# A minibinder interface with an Enterobacterales phosphopantetheine-binding protein

The target, a phosphopantetheine-binding protein from Enterobacterales (possibly one domain of it): MASVQNELEQWLVERVAAYCRLAPAEIEEDKNFSDYGMDSVFTLTMIGEIEDRYGLELDPTAIWDNPSVGQLRAFLETEISKNAA

The starting design, a 68-residue minibinder: MSDEEEIAKADFAELIDYFMKNPGDDDDDKIILFDLKALKGRIKDPELLKVAERLERKIEKRIEKRKR

Backbone model:
């Protein structure tokens, strides 16, 4: 499968872990970000980093609508594919 | 580190929560934008300022889309 998917998941895990002050191994694919204590400020910070990294323009609710690593990765894969032109 | 900075950060988090829970009608967006501009004057952390400015831009875009 595409290497972009592997990089995206790893990057998301590392960013969530860094914001929550956890080890990357503690980040679970299905766990809601809020269960790690990730607040709204960090949510918007991560949205901005995703936009800058992948050249996207995201609705500010993107992480709210996709509140786990697995959900967010799947959503972002779709968005990145749309922008691949 | 200051108490004032922690209060400003908490107020910012509440403003974001309000924005996220509302579907974004024009009156709410204008109120959020006004409060956000005042909050930016209280924030010293450059990382928080960057987040606040990004949110400000997204709200302004939403207001502009309604004007068509």
């Amino acid at each position: 499968m595409a290497s972009v998917q592997n990089e995206l998941e790893q990057w998301l895990v590392e960013r969530v872990a860094a914001y929550c002050r956890l080890a990357p191994a503690e980040i679970e694919e299905d766990k809601n970000f809020s269960d790690y204590g990730m607040d709204s400020v960090f949510t918007l910070t991560m949205i901005g980093e995703i936009e800058d990294r992948y050249g996207l323009e995201l609705d500010p609710t993107a992480i709210w609508d996709n509140p786990s690593v697995g959900q967010l990765r799947a959503f972002l894969e779709t968005e990145i594919s749309k922008n691949a032109a | 580190m200051s108490d004032e900075e922690e209060i400003a950060k908490a107020d910012f988090a509440e403003l974001i929560d309000y924005f996220m829970k509302n579907p974004g009608d024009d009156d709410d967006d204008k109120i959020i934008l006004f409060d956000l501009k005042a909050l930016k004057g209280r924030i010293k952390d450059p990382e928080l300022l960057k987040v606040a400015e990004r949110l400000e831009r997204k709200i302004e875009k939403r207001i502009e889309k309604r004007k068509r």

The site combined a largely nonpolar surface, including target Val41, Leu44, Pro60 and Trp64, with an acidic edge formed by target Glu51, Asp52 and Glu57. Binder helix 1 laid Phe12, Ile16, Phe19 and Met20 across the nonpolar part. Binder helix 3 added Val51 and Leu55, and met the acidic edge with Arg54, Lys58 and Lys61.

All structures and binding effects described here were computed, not measured. Each trial made substitutions in the best binder so far, called the reference, and was compared with it.

## Helix 1 and the nonpolar surface

Trial 1 changed phenylalanine 19 to methionine, and predicted binding was essentially unchanged. The ring had rested against target Pro60, whereas methionine only grazed it, suggesting that this contact contributed little. The starting design remained the reference.

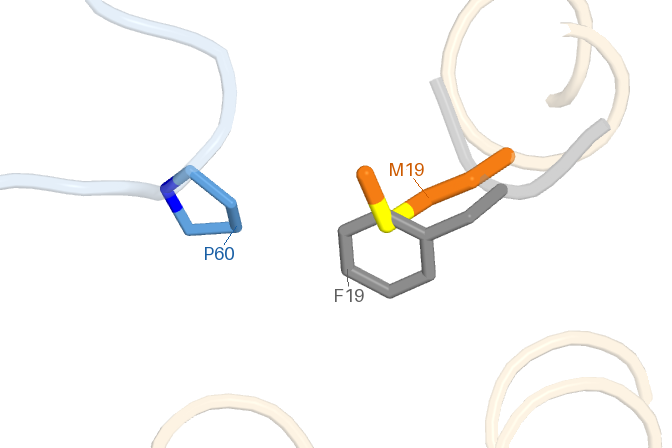
Phenylalanine 19 to methionine beside target Pro60, with the old side chain in gray, the new one in orange and the target in blue. Here and below, any dashes link polar atoms that lie close in one sampled model; the discussion ignores those that don't recur across predictions.

Trial 2, phenylalanine 12 to tryptophan, reduced predicted binding and was dropped. Phenylalanine had packed against target Val41, but tryptophan made little contact with it. The larger ring system probably could not settle into the same space.

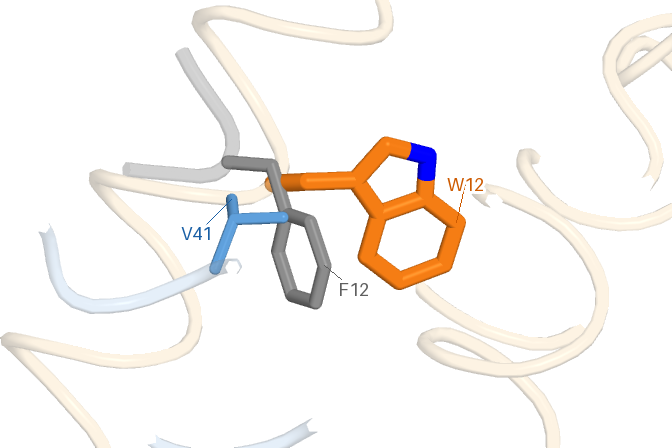
Phenylalanine 12 to tryptophan, next to target Val41.

Trial 3 paired isoleucine 16 to asparagine with lysine 61 to arginine on helix 3. The variant was predicted to bind far more weakly and was discarded. Binder Ile16 had covered target Ser40, Val41 and Leu44, and binder Lys61 had formed a salt bridge with target Glu57. No reliable pose emerged to show new contacts. Since arginine preserves the charge, a polar amide on the nonpolar surface seemed the likelier cause.

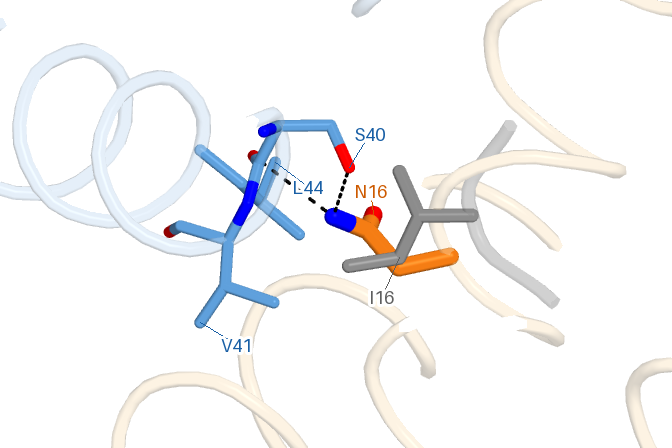
Isoleucine 16 to asparagine, with target Ser40, Val41 and Leu44.

In trial 4, isoleucine 16 to arginine came with leucine 48 to tyrosine on helix 3. Predicted binding was greatly reduced, and the reference stood. Binder Leu48 had only brushed target Val41, and the variant could not be placed with confidence. Burying a charge where binder Ile16 had sat would plausibly be costly, though the bulkier tyrosine may also have interfered.

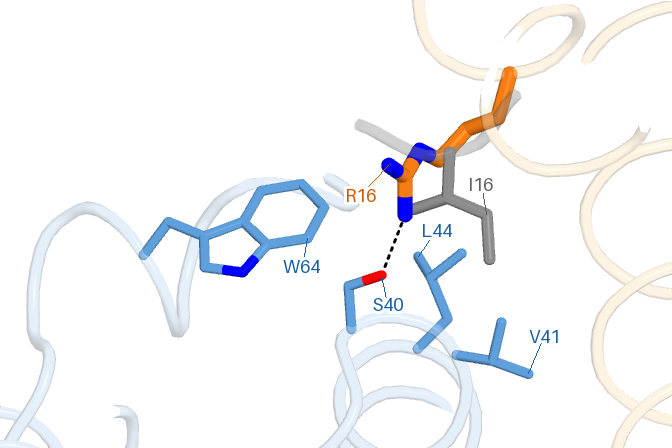
Isoleucine 16 to arginine, with target Ser40, Val41, Leu44 and Trp64.

## Helix 1 from target Asp39 to Trp64

Trial 5 changed lysine 9 to arginine and alanine 13 to asparagine. Predicted binding improved, and this design became the reference. Both original residues had made only glancing contact. Binder Arg9 now formed a salt bridge with target Asp39 and lay against target Val41 and Phe42. Binder Asn13 fitted against target Asp39, Ser40 and Val41, hydrogen bonding to the backbone of the latter two, a job well suited to a short amide. Binder Lys21 also reached target Trp64. Either substitution, or both, could have supplied the gain.

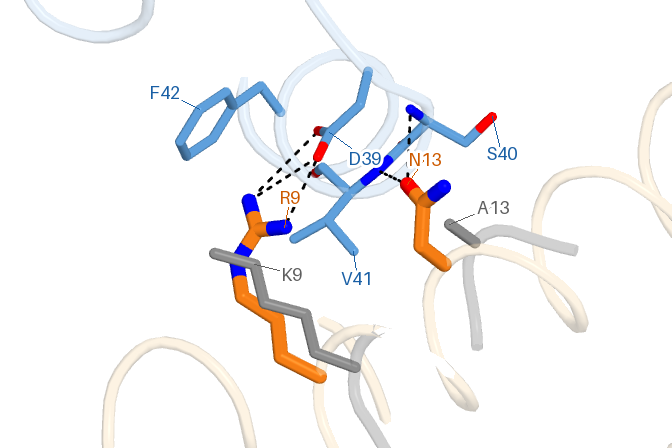
Lysine 9 to arginine and alanine 13 to asparagine, with target Asp39, Ser40, Val41 and Phe42.

With methionine 20 to isoleucine, the design in trial 6 was predicted to bind more tightly and was carried forward. In the reference, methionine had touched target Leu44, Pro60 and Trp64, while isoleucine met target Pro60, Thr61 and Trp64. Target Trp64 also gained contact with binder Ile16 and lost it with binder Lys21. The branched, less flexible side chain may have seated the helix better.

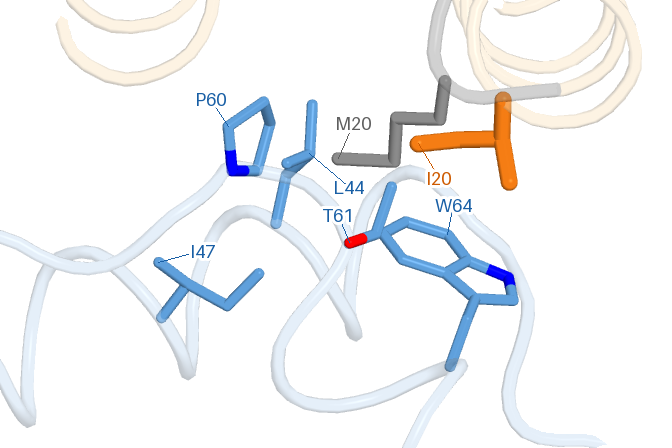
Methionine 20 to isoleucine, among target Leu44, Ile47, Pro60, Thr61 and Trp64.

## Target Val41, Leu44 and the acidic edge

Trial 7 combined asparagine 13 to histidine with arginine 54 to asparagine. Predicted binding fell sharply, so neither was kept. Histidine stayed against the same target residues and hydrogen bonded to target Asp39, but lost both backbone bonds. Binder Asn54 made no lasting contact, giving up arginine's packing on target Gly48 and salt bridges to target Glu51 and Asp52. A new contact between binder Leu48 and target Val41 apparently could not offset losses on both helices.

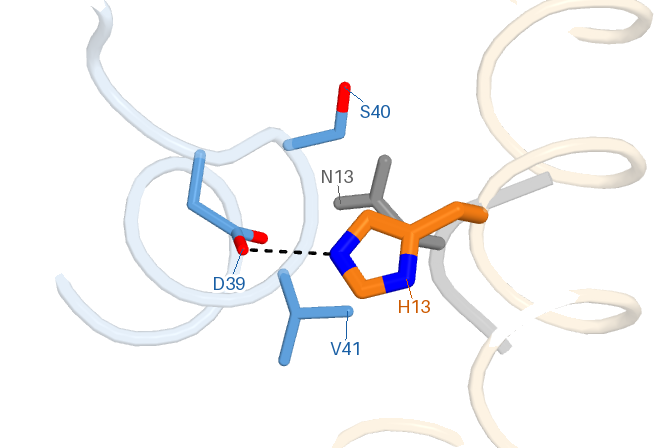
Asparagine 13 to histidine, beside target Asp39, Ser40 and Val41.

Trial 8 made three substitutions: methionine 1 to serine, phenylalanine 12 to leucine and leucine 55 to phenylalanine. Together they improved predicted binding, and all entered the reference. Binder position 1, in a loop, had no stable target contact before or after. Binder Leu12 still met target Val41, and binder Phe55 still met target Leu44, while binder Asp17 lost its hydrogen bond to target Ser40. These contacts did not explain the gain, although a closer nonpolar fit was possible.

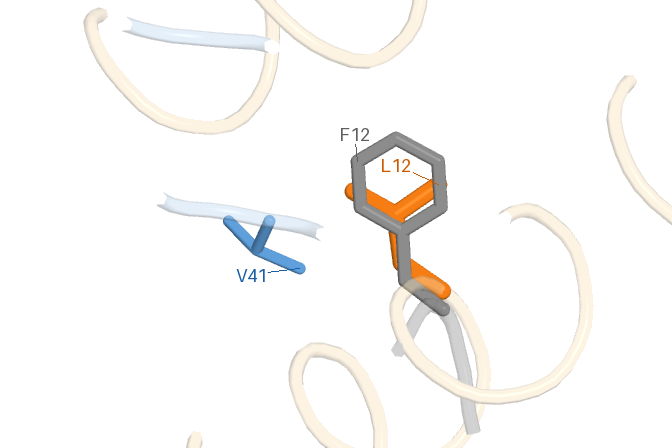
Phenylalanine 12 to leucine, next to target Val41.

Trial 9 changed leucine 12 to methionine, arginine 54 to glutamate and lysine 61 to leucine. The result was predicted to bind more weakly and was set aside. Methionine kept contact with target Val41, but binder Glu54 replaced two salt bridges with a like charge near target Glu51, and binder Leu61 could not pair with target Glu57. Among other shifts, binder Asn13 and Asp17 gained hydrogen bonds to target Asp39 and Ser40, respectively. Poorer charge matching probably outweighed these.

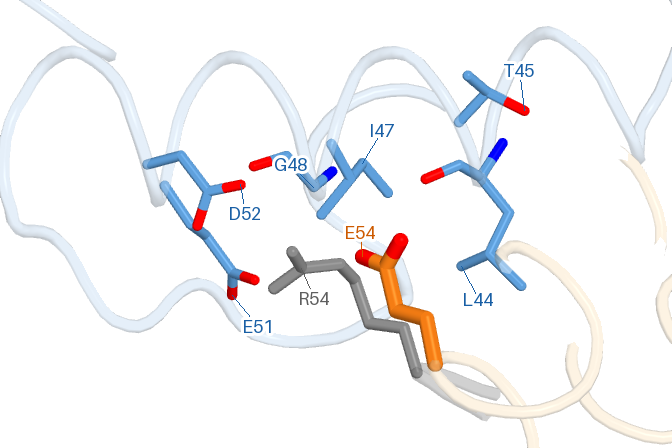
Arginine 54 to glutamate, with target residues including Gly48, Glu51 and Asp52.

## Around target Thr45 and Pro60

Trial 10, valine 51 to threonine with glutamate 53 to lysine, left predicted binding about the same and was not adopted. Threonine, similar in shape to valine, retained contact with target Leu44 and Thr45 and added a hydrogen bond to the latter. Binder position 53 engaged the target in neither form, while binder Lys50 gained a salt bridge to target Asp52. The new polar contacts may only have repaid the cost of shedding water.

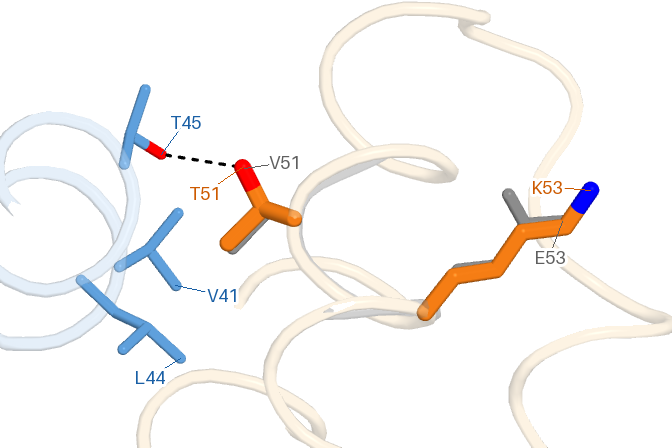
Valine 51 to threonine and glutamate 53 to lysine, with target Val41, Leu44 and Thr45.

Trial 11 brought together arginine 9 to methionine, isoleucine 20 to leucine and lysine 58 to asparagine. Predicted binding was greatly reduced, leaving the reference in place. Binder Met9 kept the nonpolar contacts but lost the salt bridge to target Asp39, and binder Leu20 no longer reached target Thr61. Binder Asn58 still touched target Pro60, but lacked lysine's salt bridge to target Glu51 and hydrogen bond to the backbone of target Leu58. Binder Ile16 and Phe19 lost some packing too, so no single cause could be assigned.

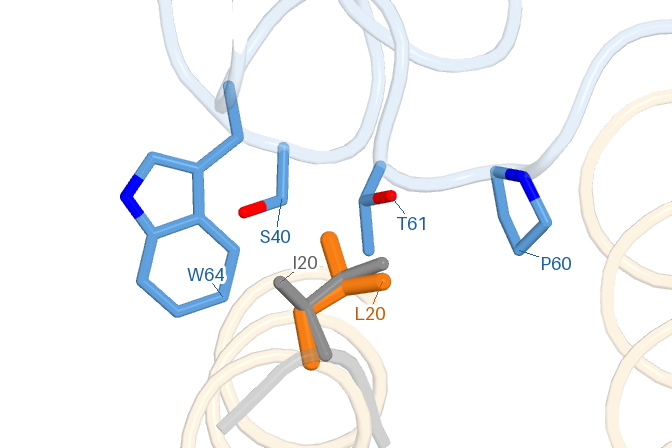
Isoleucine 20 to leucine, with target Ser40, Pro60, Thr61 and Trp64.

In trial 12, isoleucine 31 to glutamate and glycine 41 to lysine accompanied valine 51 to threonine. Predicted binding was effectively unchanged, and none was retained. The first two lay on binder helix 2, without persistent target contact. The hydrogen bond from binder Thr51 and salt bridge from binder Lys50 reappeared, and binder Arg9 hydrogen bonded to target Tyr19, all without evident benefit.

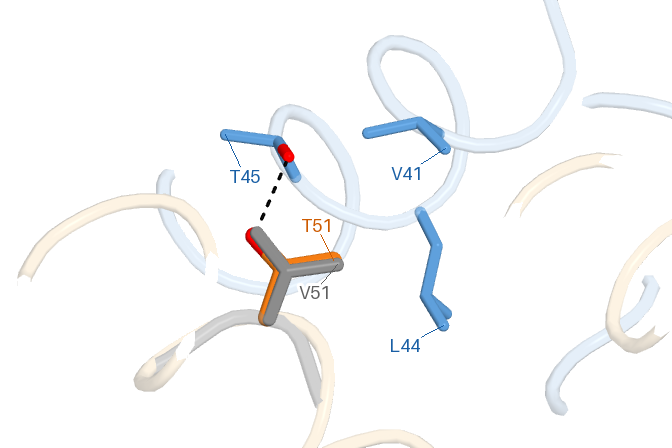
Valine 51 to threonine, near target Val41, Leu44 and Thr45.

## The nonpolar centre and its charged flanks

Trial 13 changed arginine 9 to glutamate, leucine 12 to phenylalanine and isoleucine 16 to threonine. This design was predicted to bind much more weakly and was dropped. Binder Glu9 lost all steady contact, perhaps repelled by target Asp39. Binder Phe12 still met target Val41, but the smaller binder Thr16 touched only target Leu44, and binder Asn13 lost its backbone hydrogen bonds. New contacts at binder positions 20 and 21 suggested that helix 1 had shifted.

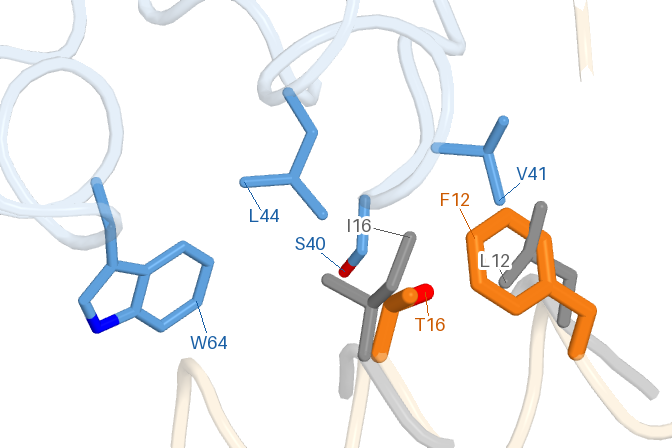
Isoleucine 16 to threonine and leucine 12 to phenylalanine, with target Ser40, Val41, Leu44 and Trp64.

Trial 14 combined leucine 12 to glutamine, arginine 54 to leucine and phenylalanine 55 to alanine. Predicted binding dropped steeply, and the reference stayed. The old side chains had covered target Val41 and Leu44 and paired with target Glu51 and Asp52. The new pose was too uncertain to interpret, but removing nonpolar bulk and a positive charge together was a plausible cause.

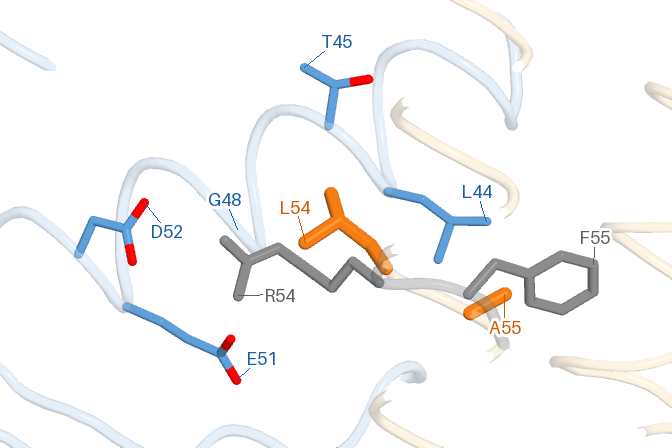
Arginine 54 to leucine and phenylalanine 55 to alanine, with target Leu44, Thr45, Gly48, Glu51 and Asp52.

Trial 15 changed asparagine 13 to arginine, valine 51 to isoleucine and lysine 58 to histidine. Predicted binding was reduced, so these were not kept. Binder Arg13 touched target Asp39 and had a backbone hydrogen bond with target Ser40, but lost target Val41. Binder Ile51 traded target Leu44 for Val41, and binder His58 kept only its contact with target Pro60. Lost polar contacts likely mattered, even though binder Asp17 regained its bond to target Ser40.

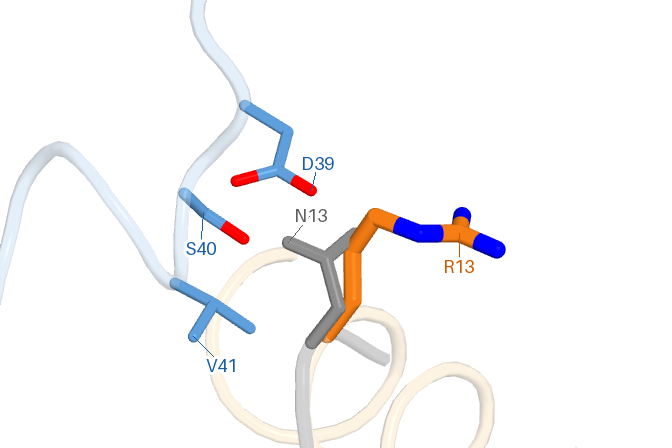
Asparagine 13 to arginine, beside target Asp39, Ser40 and Val41.

## Helix 3 at target Thr45

Trial 16 made the substitution valine 51 to threonine alone. Predicted binding held level, and valine stayed. The hydrogen bond to target Thr45 and the bridge from binder Lys50 to target Asp52 both returned, so threonine was enough to produce them in the model, without a net gain.

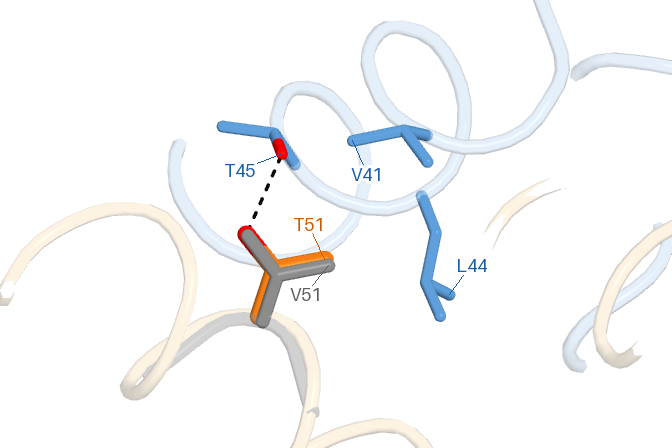
Valine 51 to threonine, with target Val41, Leu44 and Thr45.

Trial 17 paired isoleucine 7 to arginine with valine 51 to threonine. There was no appreciable change in predicted binding, and the reference was retained. Binder position 7, on helix 1, made no sustained target contact either way. Binder Thr51 packed only against target Leu44 but hydrogen bonded to target Thr45, and binder Lys50 again paired with target Asp52.

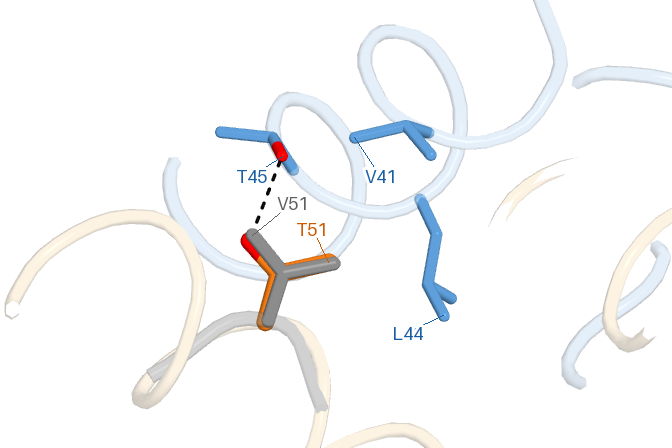
Valine 51 to threonine, alongside target Val41, Leu44 and Thr45.

## The whole interface

The best design overall came from trial 8: SSDEEEIARADLNELIDYFIKNPGDDDDDKIILFDLKALKGRIKDPELLKVAERFERKIEKRIEKRKR

It carried Ser1, Arg9, Leu12, Asn13, Ile20 and Phe55 in place of the starting residues. It was predicted to bind far more tightly than the start, with a confidently modelled interface.

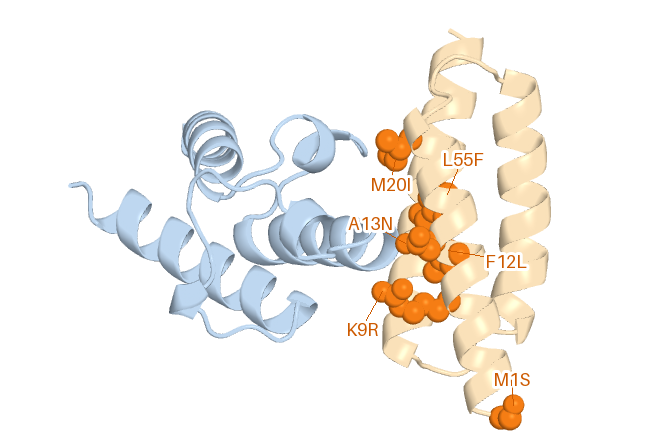
The final complex, with the target in pale blue, the binder in pale orange and side chains that differ from the start as orange spheres.

The predictions favored a nonpolar centre on the binder: Ile16 over target Val41 and Leu44, Ile20 against target Pro60, Thr61 and Trp64, and Leu12 and Phe55 alongside. Near target Asp39, they favored binder Arg9 for charge pairing together with Asn13 for backbone hydrogen bonds. Along the acidic edge, they favored long, positive side chains at binder positions 54, 58 and 61. Only the gain from Ile20 was isolated, so the other preferences rested on combined substitutions.

Binder position 19 tolerated methionine and position 51 tolerated threonine, but extra polar contacts around the latter brought no predicted advantage. The predictions argued against tryptophan at binder position 12, and against combinations that made position 16 polar or charged, replaced Asn13, or removed the positive charges facing the target's acidic residues.